The target is a glyoxalase from Bacteroidota: MIKGLFETHIEVSNMEEAIAFYSNILNLELAHIDHPRRIAFLWLTPAKKAMLGLWEKPSPIQKRHFAFQCDLEFIRDSAVSWLEKNDLKPYNFLNNGSAEPMVFAWMPAIAIYFDDPDGNSLEFISMLEGQGLPELGVINYVDWLKITETIQKPT

The starting binder is a 65-residue minibinder: MLLTVPFRGRPFYVYSSDTENVTLEDLINIAIKGIAKKYGLTEEQAREELLDSFPELKKQFEAQR

This is the structural model for those sequences.
Amino acid sequence: MIKGLFETHIEVSNMEEAIAFYSNILNLELAHIDHPRRIAFLWLTPAKKAMLGLWEKPSPIQKRHFAFQCDLEFIRDSAVSWLEKNDLKPYNFLNNGSAEPMVFAWMPAIAIYFDDPDGNSLEFISMLEGQGLPELGVINYVDWLKITETIQKPT
Amino acid sequence: MLLTVPFRGRPFYVYSSDTENVTLEDLINIAIKGIAKKYGLTEEQAREELLDSFPELKKQFEAQR
Repeated sequence: MIKGLFETHIEVSNMEEAIAFYSNILNLELAHIDHPRRIAFLWLTPAKKAMLGLWEKPSPIQKRHFAFQCDLEFIRDSAVSWLEKNDLKPYNFLNNGSAEPMVFAWMPAIAIYFDDPDGNSLEFISMLEGQGLPELGVINYVDWLKITETIQKPT
Repeated sequence: MLLTVPFRGRPFYVYSSDTENVTLEDLINIAIKGIAKKYGLTEEQAREELLDSFPELKKQFEAQR
């Protein structure tokens, strides 16, 4: 029985830069470097239950996307300013000129995106409480709260 | 070459694939600059705090001065 995703990898063009980015900026623990194959393995959680592989390849690399699980409070309150403080450019799913985190109403989950140095698309995501509402599509968090408060406590 | 140093309860990593031209001191200076940027410190503050928290490294720097 599958219990979850344990390991995935992305391509990076410079292992020195990628280790600095993923380990020192994103605070992922460096587990091992396979020097002959040019792979750095990082733990994605302190509990050592998931891994990211950084595979060094010549430019241009094949860009990929994945998401990190985060606390709701981080994404809601801190993630945009944290990304900007670290010279990263936050963007949302709607690509609407705002860095505001957006809600995928169908999951439901709140998320914000940014790119690594090679243009791999990264995401901070957290599940929200309550029933998914697919008809709402992608909305901002304030509207999500207003709508779900009305549905859960209609007066 | 991988340098791992403890700083404020976390590992900080510096990796270089250049084994011919990069010294341990070069990696330590890179770590100091990266720590200073990450934590909003001057390089002198980062150096002093790093050397205080990693006594074996402090011995190596003082022996070279």

The site combines a target helix bearing Glu16, Ile19, Ala20, Ser23 and Asn24 with the loop at Asn27 and the strand at Leu30. The binder's second strand lies across it, with Tyr13 and Tyr15 against the target, while its first helix reaches toward the target's Asp87. All structures and effects on binding here are computed, and none has been tested experimentally.

The first design, Asp18Ser + Gly34Tyr, is predicted to impair binding. Binder Tyr34 packs against target Ala20, Asn24 and Ile25, which glycine did not, while Ser18 gives up a marginal contact with target Glu16. Binder Arg10 trades some of its hold on target Asn27 for the Ser23 backbone, and binder Lys38 stops packing on Asn24. These shifts may outweigh the new packing, and the starting sequence remains the parent.

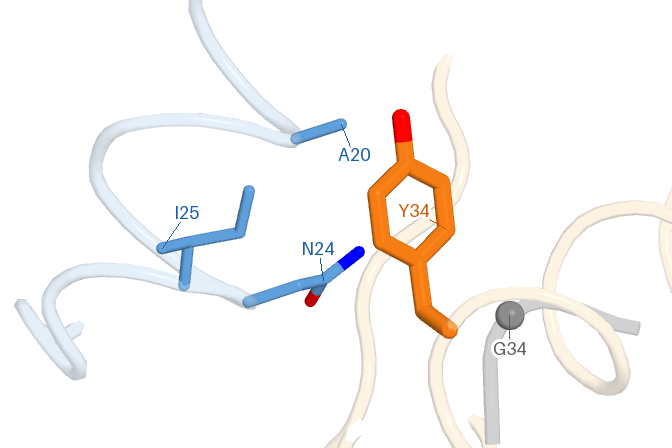
Gly34Tyr beside target Ala20, Asn24 and Ile25, with the old side chain gray, the new one orange and target residues blue. Each close-up shows one of several predicted models, with close polar atoms joined by dashes; the discussion ignores those that don't recur across predictions.

Phe12Leu + Lys37His is computed to be strongly unfavorable, leaving no reliable model of the complex. In the parent, Phe12 rests on target Asn24 and Lys37 forms a salt bridge with target Asp87. Leucine offers less surface and histidine is shorter and mostly neutral, so either could contribute.

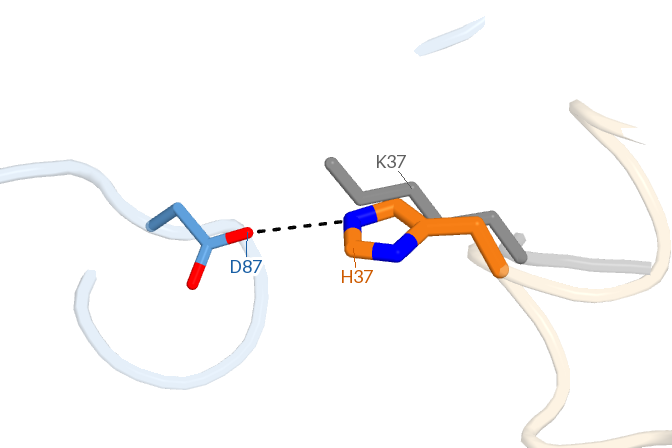
Lys37His with target Asp87.

With Phe7Tyr + Lys38Gln, predicted binding is essentially unchanged, and the parent stays. Position 7 is off the interface. Gln38 keeps the hydrogen bond to the target's Asn24 backbone and packs on Ile25, but drops the bond to Asn27, suggesting that this position needs no positive charge.

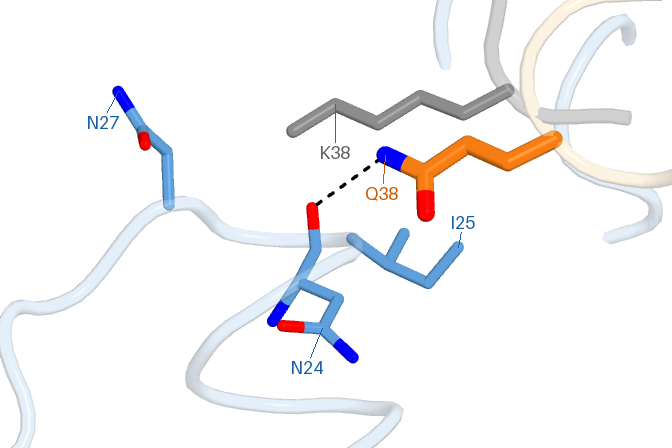
Lys38Gln among target Asn24, Ile25 and Asn27.

Pro11Lys + Gly34Tyr + Lys38Gln + Tyr39Phe is expected to enhance affinity, and this design becomes the parent. On the binder's second strand, Lys11 forms a salt bridge with target Glu29, where proline only grazed Asn24. Tyr34 again covers target Ala20, Asn24 and Ile25, Gln38 now hydrogen-bonds to target Asn86, and Phe39 makes no lasting contact. Binder Arg10 switches its backbone partner from Asn27 to Asn24. The salt bridge is an attractive explanation, since Tyr34 and Gln38 appeared earlier without a gain, but no mutation is isolated.

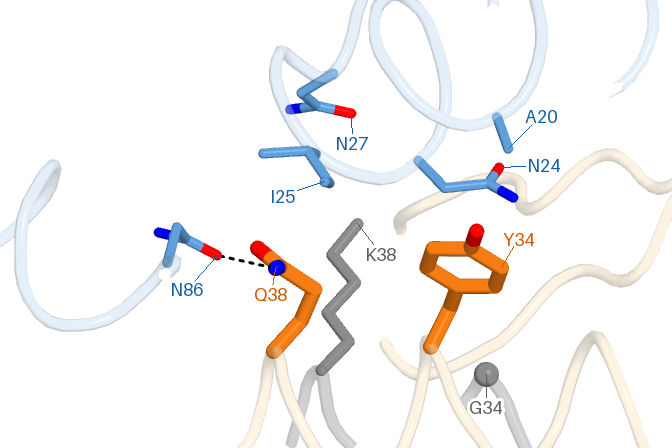
Lys38Gln and Gly34Tyr with target Ala20, Asn24, Ile25, Asn27 and Asn86.

Asp18Val + Lys37Leu is computed to be roughly neutral and is not kept. Val18, like the aspartate, only skims target Glu16. Leu37 loses the salt bridge to target Asp87 and merely brushes Lys85 and Asn86. That ion pair therefore seems dispensable, which shifts suspicion for the earlier collapse toward Phe12Leu.

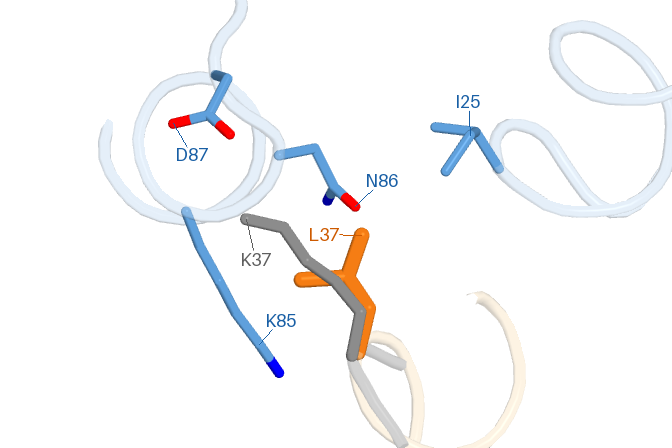
Lys37Leu near target Ile25, Lys85, Asn86 and Asp87.

The next design, Thr19Tyr + Phe54Leu, is predicted to improve binding, and both mutations are carried forward. Neither position, in the binder's loop and second helix respectively, holds a steady target contact before or after. The contacts do not explain this gain; an effect on the binder's own fold is possible.

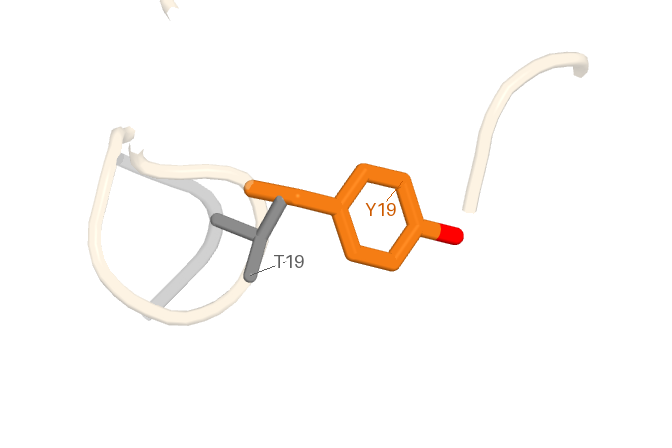
Thr19Tyr, with no target residue close enough to be drawn.

Phe12Tyr + Tyr13Val + Ser16Asp + Lys37Arg is expected to reduce affinity sharply, and no dependable pose emerges. The parent's Tyr13 packs on target Ser23 and Leu30 while its backbone bonds to Asn24. Valine would leave much of that surface uncovered, and Asp16 would bring a negative charge near target Glu16. The changes at positions 12 and 37, which face target Asn24 and Asp87, cannot be judged separately.

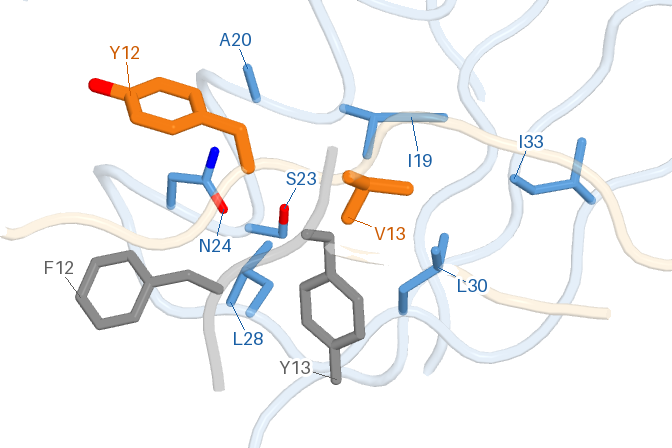
Tyr13Val and Phe12Tyr with target residues including Ser23, Asn24 and Leu30.

For Phe12Tyr + Tyr15Ile, the computed effect is also very unfavorable, with no trustworthy placement of the binder. In the parent, Tyr15 lies against target Met15, Glu16, Ile19, Ile33 and His35, and hydrogen-bonds to His35 and Arg38. Isoleucine has neither the ring's reach nor its hydroxyl. That is a plausible cause, although Phe12Tyr is common to this design and the previous one.

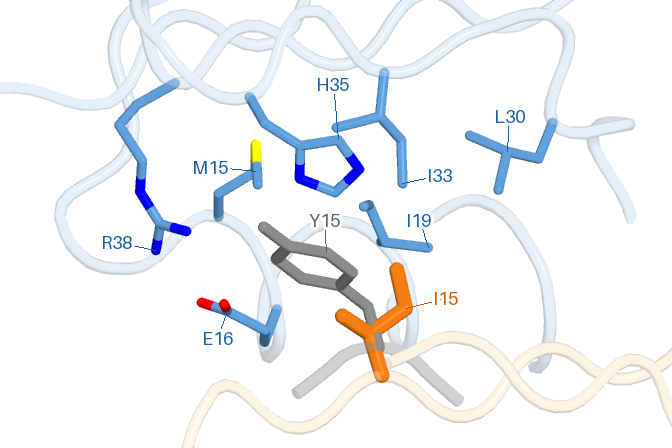
Tyr15Ile among target residues including Met15, Ile19, Ile33, His35 and Arg38.

Arg10Ser + Tyr15His is predicted to impair binding severely, and the docking again becomes uncertain. Serine is too short to reproduce Arg10's bonds to target Asn27 and the Asn24 backbone. Histidine keeps a ring at position 15, but a smaller, more polar one that probably suits target Met15, Ile19 and Ile33 poorly.

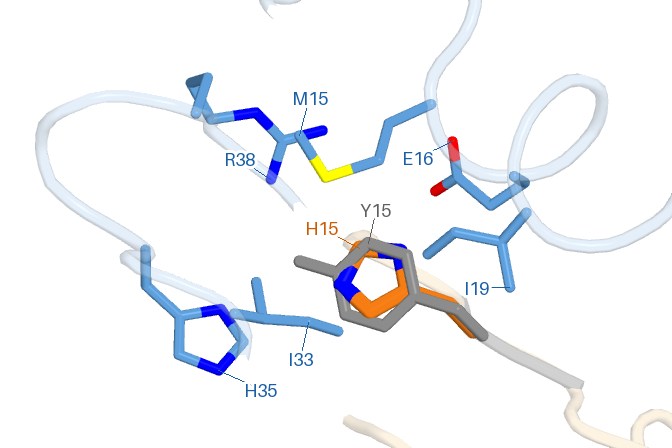
Tyr15His with target Met15, Glu16, Ile19, Ile33, His35 and Arg38.

Ser17Asp + Gln38Phe is computed to be unfavorable. In the binder's loop, Asp17 keeps the backbone bond to target Glu16 but loses the serine's side-chain bond. It gains a salt bridge with target Arg38, at the price of sitting near the like charges of Glu16 and Glu56. Phe38 gives up the bond to target Asn86 and finds no replacement, so repulsion and lost hydrogen bonds may both count.

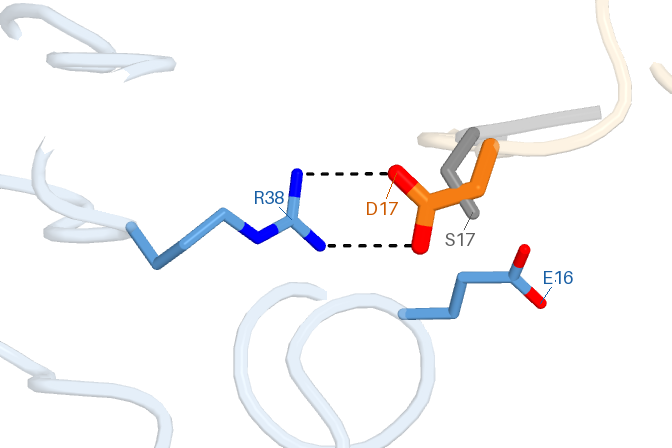
Ser17Asp near target Glu16 and Arg38.

A drop in affinity is expected for Tyr13Phe + Tyr34Asp. Phe13 preserves the packing on target Ser23 and Leu30 and the backbone bond to Asn24, and adds contact with Glu29. Asp34 hydrogen-bonds to target Asn24 but abandons Ala20 and Ile25. The lost nonpolar packing looks the likelier cause, though the missing hydroxyl at position 13 could matter too.

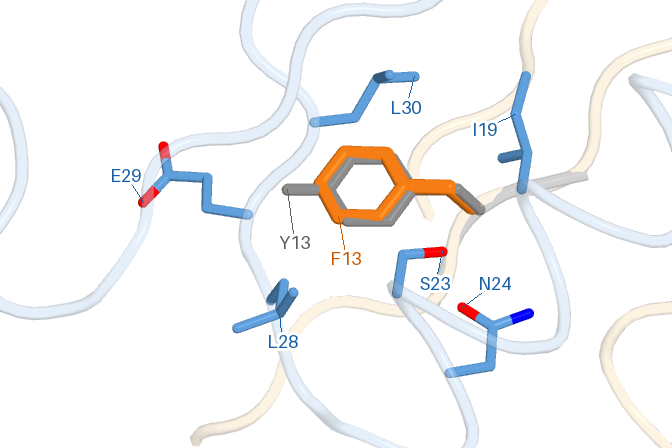
Tyr13Phe with target residues including Ser23, Asn24, Glu29 and Leu30.

Phe12Trp + Gln38Asn + Leu51Arg + Pro55Glu is predicted to impair binding greatly. Trp12 still rests on target Asn24, but the shorter Asn38 loses target Asn86 and only grazes Lys85. Binder Tyr19 gains a bond to target His35. These modest changes hardly account for so large a loss. Arg51 and Glu55 stay clear of the target and might instead disturb the binder's second helix.

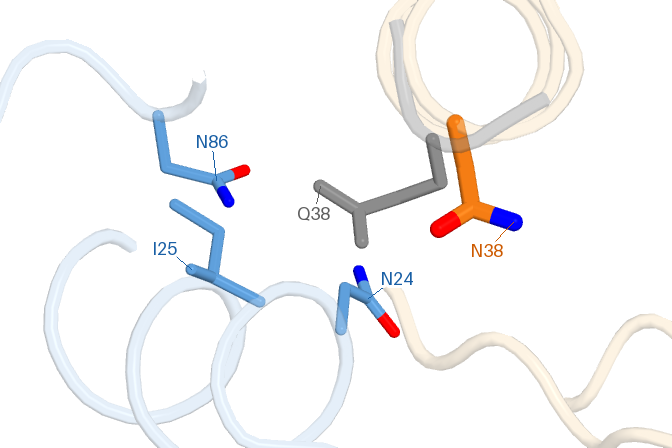
Gln38Asn near target Asn24, Ile25 and Asn86.

The binder mutations Val14Gly + Leu24Ala are computed to be favorable, giving a new parent. Both shrink side chains, in the second strand and first helix, that have no steady target contact. Binder Tyr15 even loses its interactions with target His35. The contacts offer no explanation, though altered internal packing could let the binder sit differently.

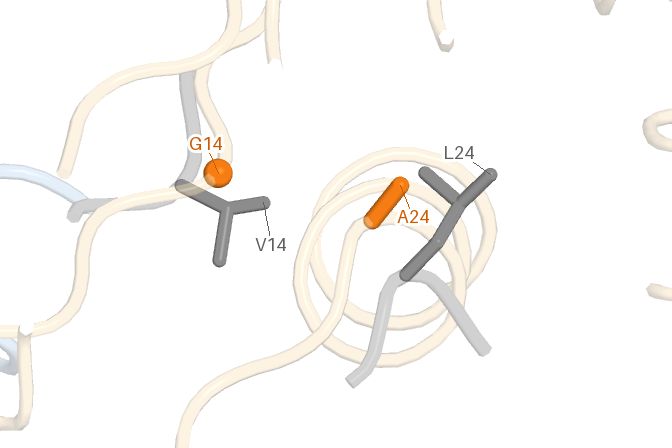
Val14Gly and Leu24Ala, with no target residue near enough to be drawn.

Leu2Ile + Arg10Ser + Lys11His + Tyr34Trp is expected to reduce affinity drastically, with no credible bound arrangement. In the parent these positions engage target Leu30, Asn27, Glu29 and the Ala20 patch, respectively, so much of the interface is altered at once. Both designs containing Arg10Ser lose their pose, which suggests that the arginine matters without proving it.

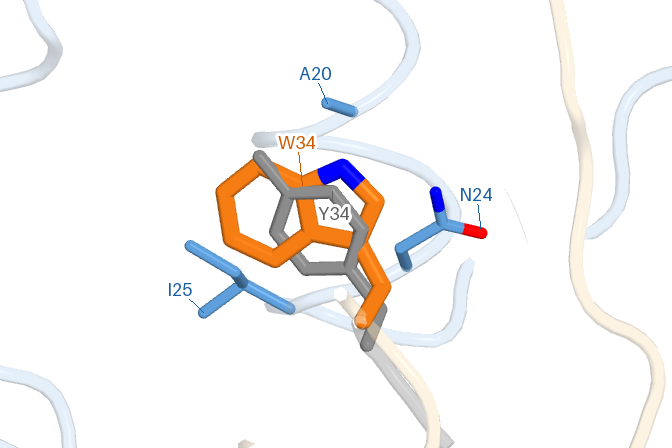
Tyr34Trp beside target Ala20, Asn24 and Ile25.

Leu2Arg + Tyr34Ala is computed to be highly unfavorable. Arg2, on the binder's first strand, still packs on target Leu30 and adds a bond to its backbone, while Ala34 touches only target Asn24. The extra bond apparently cannot offset uncovering Ala20 and Ile25, placing a charge beside a leucine, or both.

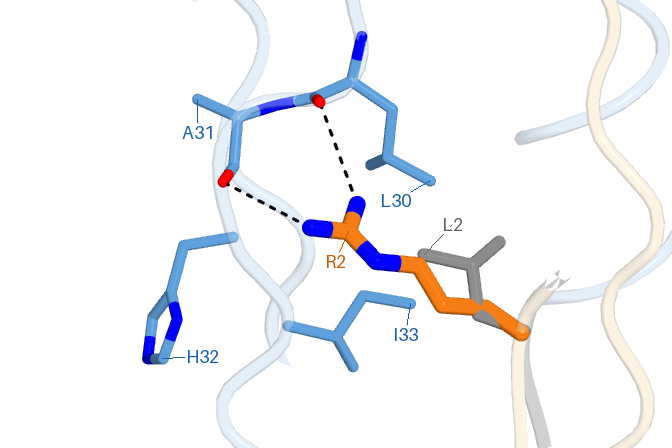
Leu2Arg along target Leu30, Ala31, His32 and Ile33.

Phe12Trp + Tyr34Asp is predicted to impair binding, so the parent stands. Trp12 keeps its contact with target Asn24, and binder Arg10 adds a bond to the Ser23 backbone. Asp34 once more bonds to Asn24 while leaving Ala20 and Ile25. Every design that shrinks Tyr34 is predicted to lose ground, which points to the value of that packing, although each carries a second mutation.

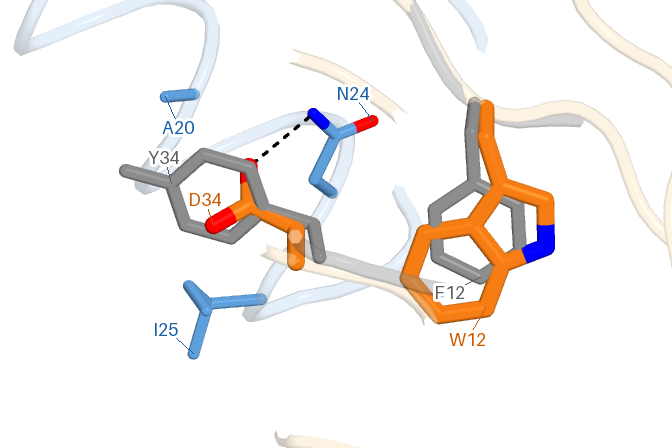
Tyr34Asp and Phe12Trp with target Ala20, Asn24 and Ile25.

The best design overall carries Pro11Lys + Val14Gly + Thr19Tyr + Leu24Ala + Gly34Tyr + Lys38Gln + Tyr39Phe + Phe54Leu. It is predicted to bind far better than the start, with a confidently modeled interface.

Its sequence is: MLLTVPFRGRKFYGYSSDYENVTAEDLINIAIKYIAKQFGLTEEQAREELLDSLPELKKQFEAQR

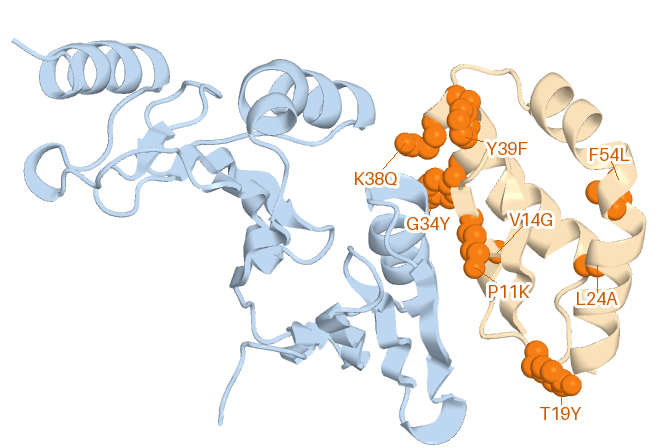
The final complex, with the target pale blue, the binder pale orange and the side chains that differ from the start as orange spheres.

For this target, the predictions favor a binder strand rich in aromatic residues: Phe12 on target Asn24, Tyr13 across Ser23 and Leu30, and Tyr15 against Met15, Ile19 and Ile33 while bonding to Arg38. Just before these, they favor long basic side chains, with Arg10 reaching target Asn27 and Lys11 pairing with Glu29. Small neutral hydroxyls at binder positions 16 and 17 suit target Glu16, and a leucine at position 2 suits Leu30. From the helix, the preferred arrangement is a tyrosine at position 34 over target Ala20, Asn24 and Ile25, with Gln38 reaching Asn86; the salt bridge from Lys37 to target Asp87 appears optional.

The models argue against shrinking binder Arg10, Tyr13, Tyr15 or Tyr34, placing acids near target Glu16, and exchanging broad packing for an isolated polar bond. Positions away from the interface also appear to matter. Because every design combines mutations, these residue-level preferences remain inferences.